# Tuning an antibody interface against a Bacillota DUF2750 protein

The target is a DUF2750 domain-containing protein from Bacillota, possibly one domain of it: MNQQEFDSVLKQPSAIRYEYFIKKVADYEEVWGLFDAGWATADDGQGNLCIPFFPREEFAKHCAVAEWSRYKPKSIDLYSFIETWLAGMKKDNLKASIFPTNTNTAIVEIDILVTDLHTELEKYE

The starting binder is an antibody Fv: VH: QVQLVQSGAEVKKPGSSVKVSCKASGGSFNNYGASWVRQAPGQGLEWMGRILPMFGTINYAQKFQGRVTITADKSTSTAYMELSSLRSEDTAVYYCARHAIWFDDSGYYSYMVVWGQGTAVTVSS VL: DIQMTQSPSSLSASVGDRVTITCRASQSIVSFLSWYQQKPGKAPKLLIYAASKLQSGVPSRFSGSGSGTDFTLTITSLQPEDFATYYCQQLYDYPDTFGQGTKVEIK

Co-folded model of the target and the binder:
Amino acid sequence: MNQQEFDSVLKQPSAIRYEYFIKKVADYEEVWGLFDAGWATADDGQGNLCIPFFPREEFAKHCAVAEWSRYKPKSIDLYSFIETWLAGMKKDNLKASIFPTNTNTAIVEIDILVTDLHTELEKYE
Amino acid sequence: QVQLVQSGAEVKKPGSSVKVSCKASGGSFNNYGASWVRQAPGQGLEWMGRILPMFGTINYAQKFQGRVTITADKSTSTAYMELSSLRSEDTAVYYCARHAIWFDDSGYYSYMVVWGQGTAVTVSS
Amino acid sequence: DIQMTQSPSSLSASVGDRVTITCRASQSIVSFLSWYQQKPGKAPKLLIYAASKLQSGVPSRFSGSGSGTDFTLTITSLQPEDFATYYCQQLYDYPDTFGQGTKVEIK
């Protein structure tokens, strides 16, 4: 990905970055998180635990700053993400923080995320 | 290490209610909550329900529909299970179990790691 | 509800034997399965979580395998303290149902 695309995507509103996430993870069949002996987590501003996910390695690396500076990008297979990550998170009433930046993020209900991923994946059948 | 200490054995009449307590010692309940499980004499384990104290979210097994109430008091690190309209078939040992999580590249898993000692409840006329 | 069926319901074995207990789910639970040991008059003790992960403090002679619908608990060299009842449990979807148990008895 060239620098112009990288910079342009980062400037988009969280809703547009969410759509980018859905398309890219369905295309590449991988999801990126931040890992160092465990996966990075965040607070949704109301005391609830959420987990940040990114569409590409570069975007995860960009967020490896401040409290997340010790973390490294690590990929997750998309089908494992849907089957075991999202399934487990839903049972614990966690939400996903999709494509966060230093300004905002999309906090997404797991059922909505699963539906959107499946809908996008149908385009590749 | 966290230990779960349950209230003492009880003898109840049919039609009454019982409330069993489960206190975390050497720690507190975490965001992943606790489950209640019962075991009738000579029988297997039966899952009754789970509470997520941070969210106030509760899930009950359908079999106990309308008769079980699970609550938690975060200030005292104590979970409660109340079973109403008792029948002789409710004679059992009642356990609480604290959840923990594990998540890695294979998924996000919640599991029941620490169990209380059990509370014998006898329902007899 | 997801049904969990254990096999066998009971077995007799000698110290030193290799013991295998199976658990079958009525639908895929991926790897959301725990195994427990219970001795008479005692609370269950967690052995295995996430189908194959050994709980801290559990002897390495215990192992779990499987994914999807078919799961196995193996004890590679049965010890006197291993005579107990064993339960599987799925934690994939509520209610978090248990198998009916497998009693391991001394032969």

Binder residues carry H: for the heavy chain or L: for the light chain, and target residues have no prefix. Numbering is sequential along each chain. Nothing here was tested at the bench: all structures and effects on binding are computed.

The site centers on a helical stretch from E83 to D92, bordered by loop residues W39, N93 and L94 and strand residues including L49, I51 and K74. CDR-H3 lies against the helix and reaches W39, CDR-H2 meets the region around D92, and the light chain touches T84, G88 and K91. Each variant is compared with the parent sequence, the best design up to that point.

## The heavy-chain loops around D92 and W39

H:T57R + H:I101T + H:F103Y leaves predicted binding essentially unchanged. In CDR-H2, the longer H:R57 rests against N93, which threonine only grazed. In CDR-H3, position 101 stays marginal to D92, while H:Y103 keeps the aromatic contacts with W39 and W85 and adds G38. These additions bring no net benefit, and the parent sequence stays.

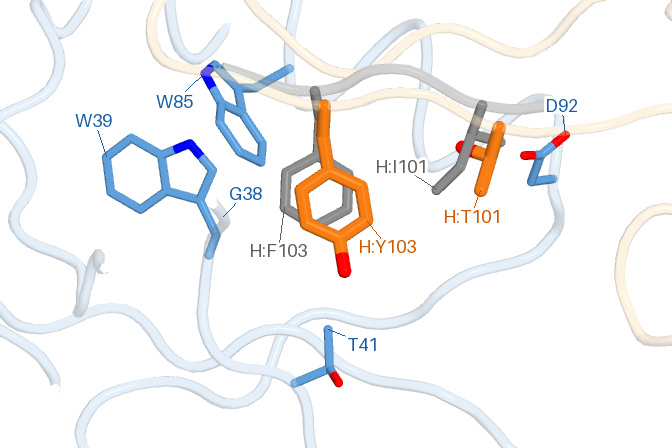
H:F103Y and H:I101T near W39, W85 and D92, with old side chains in gray, new ones in orange and target residues in blue. In every panel, a dashed line is a polar contact in that particular model; the text follows the consensus of the predictions, so the two can differ.

H:F55I + H:D104R + H:Y108H is predicted to impair binding severely. The variant has no reliable modelled pose, so only the old contacts can guide us. H:F55 lay against N48 and N93, and H:D104 hardly reached W39 and W85. H:Y108 touched I51, G88, M89, D92 and L94 and hydrogen-bonded to D92. Shrinking that tyrosine is a plausible cause, but the changes cannot be separated here.

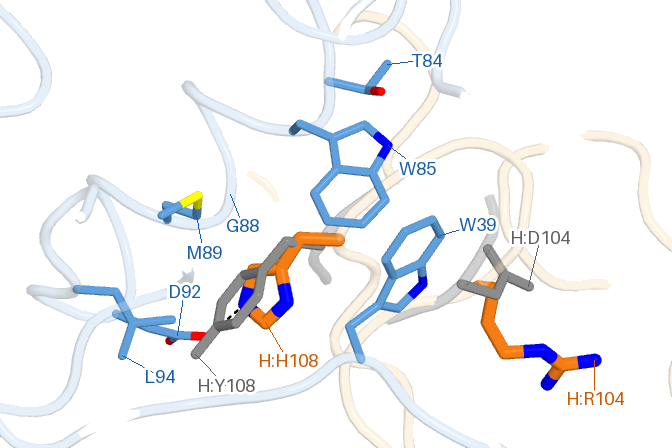
H:Y108H and H:D104R with W39, T84, W85, G88, M89, D92 and L94.

With H:F55R alone, predicted binding is improved. The CDR-H2 phenylalanine offered only packing, against N48 and N93. Arginine lies along N93 and L94 and donates a hydrogen bond to the backbone of D92. Nearby, H:T57 settles against N93, and H:R50 is no longer close to the like charge of K91. A long side chain with a polar tip seems to suit this partly polar edge, and this variant becomes the parent sequence.

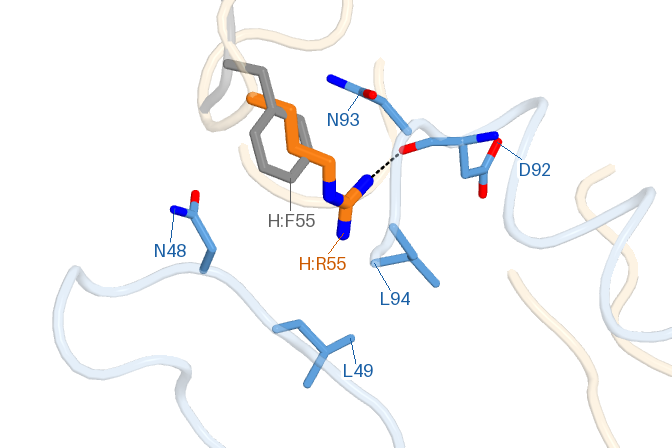
H:F55R beside N48, L49, D92, N93 and L94.

H:L52F + H:W102D + L:Y94F is predicted to boost binding. H:F52 in CDR-H2 covers D92 as leucine did, and position 102 in CDR-H3 has no persistent target contact before or after. L:F94 in CDR-L3 gives up tyrosine's hydrogen bond to the K91 backbone but still lies against that residue, while H:R50 now bonds to that backbone. H:R55 also reaches L49 and H:Y109 meets T84, although H:Y108 loses touch with I51 and W85. No single change can take the credit, and all three are carried forward.

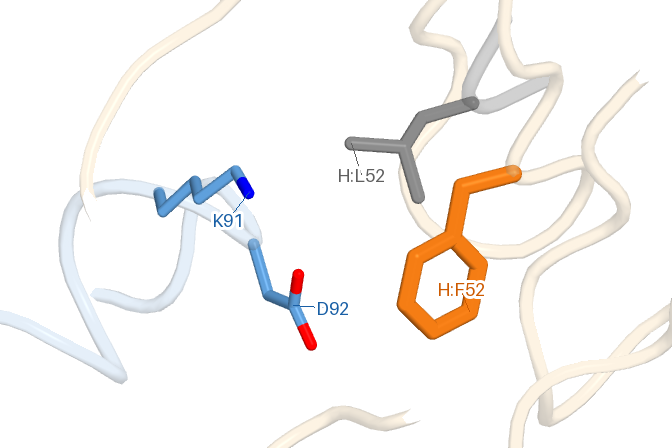
H:L52F next to K91 and D92.

## Contacts along the helix and its adjoining loop

Predicted affinity is much lower with H:Y108K. Lysine forms a salt bridge with D92 and still touches M89 and L94, but tyrosine's packing on G88 and its main-chain hydrogen bond with T84 disappear. Several neighboring contacts shift too. Glycine leaves a flat patch on a helix that a ring can cover, and a charge pair apparently cannot replace that fit.

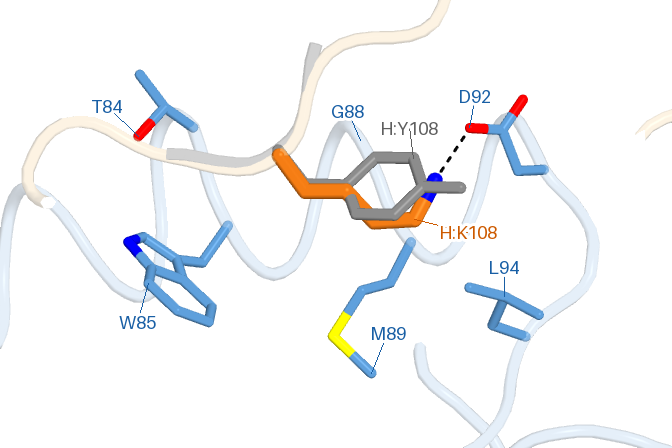
H:Y108K among T84, W85, G88, M89, D92 and L94.

H:R55Y + H:D104L + H:G107Y is predicted to destabilize the complex greatly, and no dependable pose emerges. In the parent sequence, H:R55 spans L49, D92, N93 and L94, H:D104 makes a backbone hydrogen bond to W39, and H:G107 skims T84 and W85. Losing arginine's reach could matter, as could forcing a ring into the place of a loop glycine.

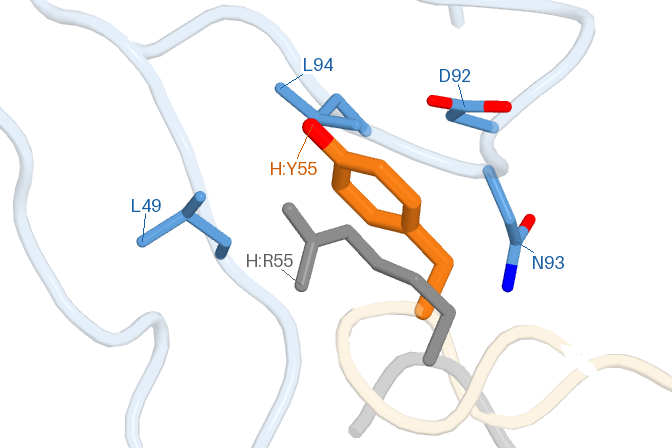
H:R55Y near L49, D92, N93 and L94, with the variant laid onto the earlier design's pose.

The single change H:R55H is predicted to diminish binding. Histidine hydrogen-bonds to the D92 backbone and touches N93, but falls short of L49 and L94. The bond from H:R50 to K91 and the contact of H:T57 with N93 are also lost. This suggests that arginine's advantage involves its length as well as its ability to donate hydrogen bonds.

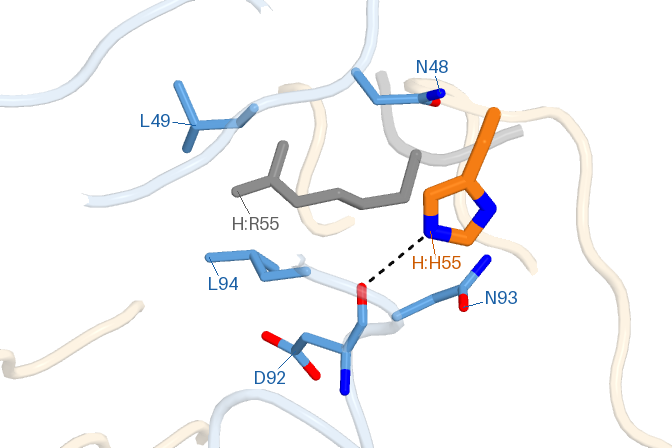
H:R55H with N48, L49, D92, N93 and L94.

For H:S110Y, predicted binding is sharply reduced. This CDR-H3 serine only brushes D92, whereas tyrosine both packs against K91 and hydrogen-bonds to it. The contacts therefore do not explain the loss. One possibility is that the large ring strains the loop or crowds its neighbors.

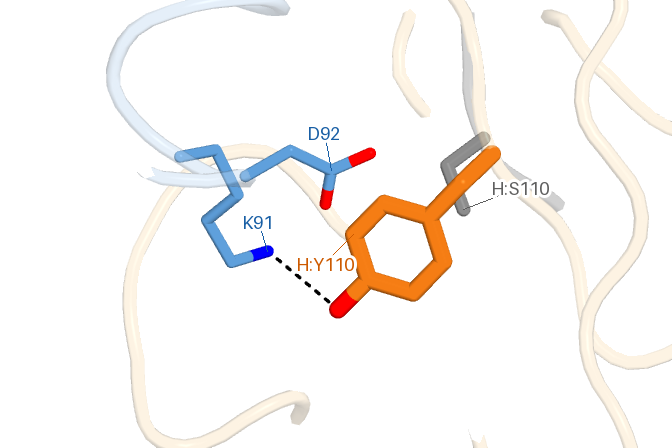
H:S110Y beside K91 and D92.

## The flanks of CDR-H3 and the light chain

H:D104E + H:Y109F + L:L91F is predicted to stabilize the complex, and the trio enters the parent sequence. Each position keeps its contact: H:E104 bonds to W39 through its backbone, H:F109 rests on T84, and L:F91 in CDR-L3 bonds to K91 through its backbone. Elsewhere, H:S110 gains a hydrogen bond to D92, and H:D105 loses its salt bridge with K74. The gain may reflect a subtle repositioning of the loops, but no one change is isolated.

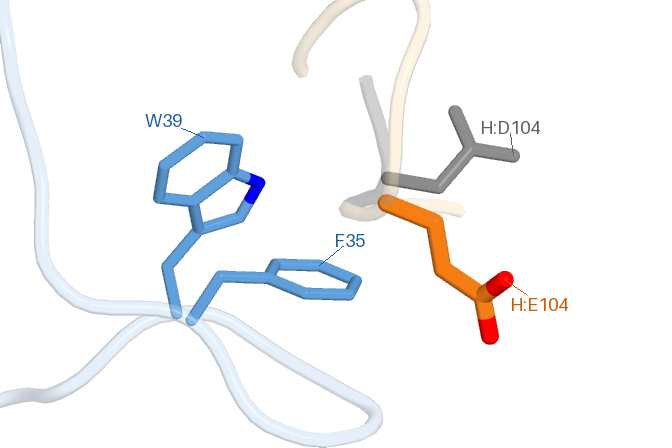
H:D104E near F35 and W39.

Reversing a charge with H:E104R leaves predicted affinity about where it was. The hydrogen bond to W39 persists, and because it uses the binder's backbone, the side chain probably matters little. The parent sequence keeps glutamate.

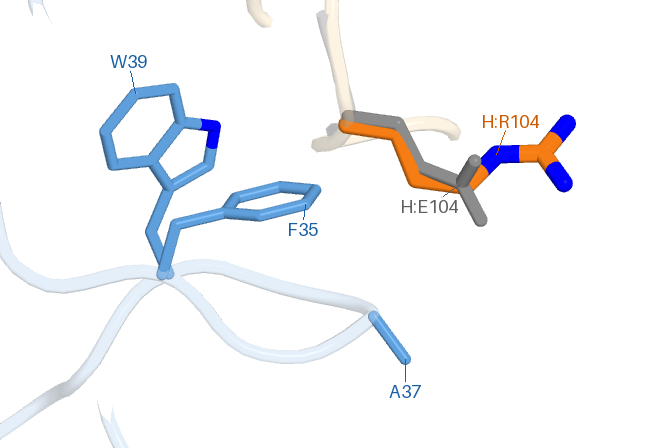
H:E104R with F35, A37 and W39.

H:R55F + H:F103E + L:V30I gives far lower predicted affinity, with no trustworthy pose. The changes remove arginine's hydrogen bond and reach across L49 and L94, put a charge where H:F103 nestled against W39, I51 and W85, and enlarge the CDR-L1 valine that touched E83. A carboxylate is a poor chemical match for those nonpolar side chains, though its share of the loss is unknown.

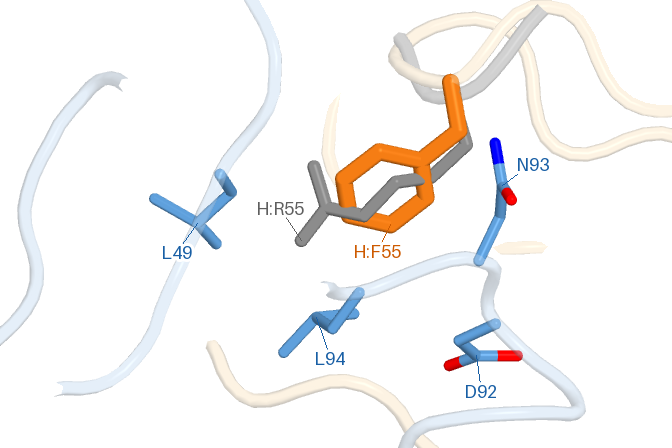
H:R55F near L49, D92, N93 and L94, with the variant laid onto the earlier design's pose.

H:Y108L is predicted to impair binding drastically, leaving no convincing pose. Leucine is hydrophobic, but it has neither the flat ring that covered G88, M89 and L94 nor the hydroxyl that bonded to D92. Taken with the lysine variant, this suggests the position needs tyrosine's combination of shape and polarity.

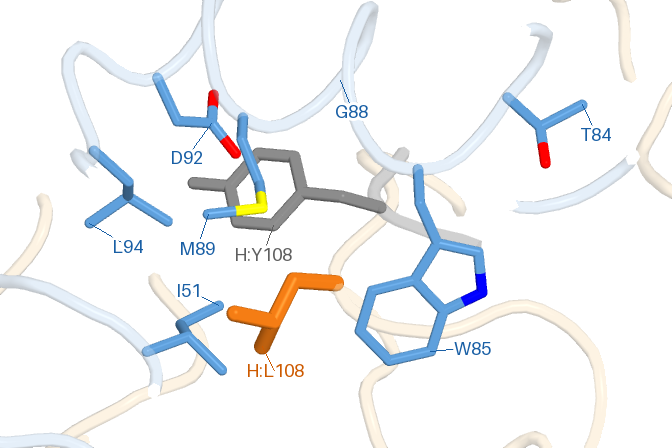
H:Y108L among I51, T84, W85, G88, M89, D92 and L94.

With H:D105E + L:F32Y + L:D93Q, predicted binding is reduced. The longer H:E105 restores the salt bridge with K74. L:Y32 in CDR-L1 keeps its packing on T84, A87 and G88 and adds hydrogen bonds to the backbone of T84 and G88, while CDR-L3 position 93 remains peripheral to K91. These contacts do not account for the loss, although new polar bonds do not always repay the cost of shedding water.

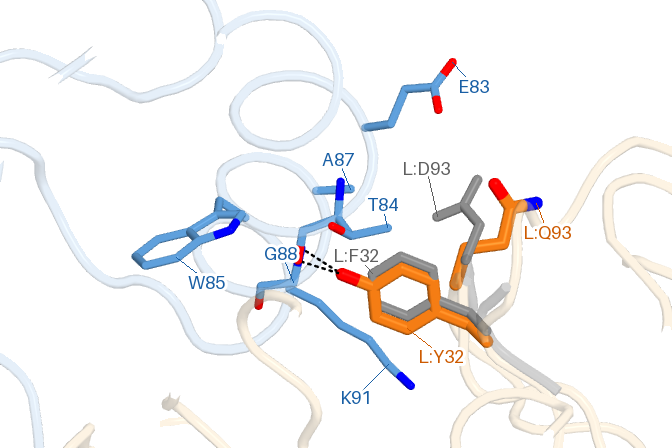
L:F32Y and L:D93Q with E83, T84, W85, A87, G88 and K91.

H:F109L is predicted to diminish binding greatly. Phenylalanine rested on T84, whereas leucine makes no lasting target contact. The bond from H:S110 to D92 and the contact of L:F32 with A87 also vanish, even as H:D105 regains K74. The ring may therefore support neighboring parts of both chains as well as touching the target.

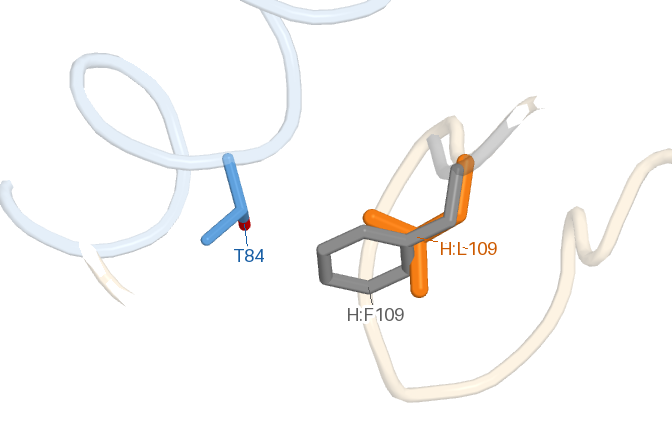
H:F109L beside T84.

## What the target wants from a binder

The best design carries H:L52F + H:F55R + H:W102D + H:D104E + H:Y109F + L:L91F + L:Y94F. Its modelled interface is confident, and its predicted binding is far better than that of the starting antibody.

Its sequence is: VH: QVQLVQSGAEVKKPGSSVKVSCKASGGSFNNYGASWVRQAPGQGLEWMGRIFPMRGTINYAQKFQGRVTITADKSTSTAYMELSSLRSEDTAVYYCARHAIDFEDSGYFSYMVVWGQGTAVTVSS VL: DIQMTQSPSSLSASVGDRVTITCRASQSIVSFLSWYQQKPGKAPKLLIYAASKLQSGVPSRFSGSGSGTDFTLTITSLQPEDFATYYCQQFYDFPDTFGQGTKVEIK

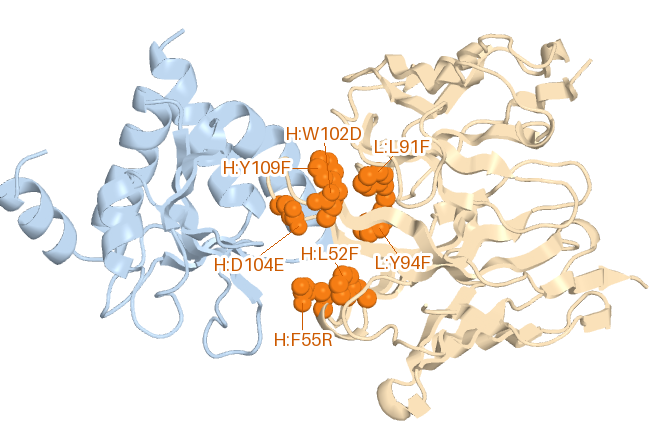
The whole final complex, with the target in pale blue, the binder in pale orange and side chains that differ from the start as orange spheres.

The predictions favor aromatic rings against the helix: H:Y108 to cover G88, M89 and L94 while bonding to D92, and H:F109 against T84. They favor the long, hydrogen-bonding H:R55 at the edge formed by L49, D92 and L94, and the small H:S110 over a bulky tyrosine. Position H:104 accepts either charge.

The best model also places H:F103 against W39, I51 and W85, lays L:F32 on the helix, and pairs H:R50 with D92 and L:D96 with K91, though none of these is varied alone.

The predictions argue against replacing the rings at H:108 or H:109 with non-aromatic side chains, shortening H:R55, or trusting extra polar contacts for their own sake. A salt bridge to K74, in particular, appears dispensable.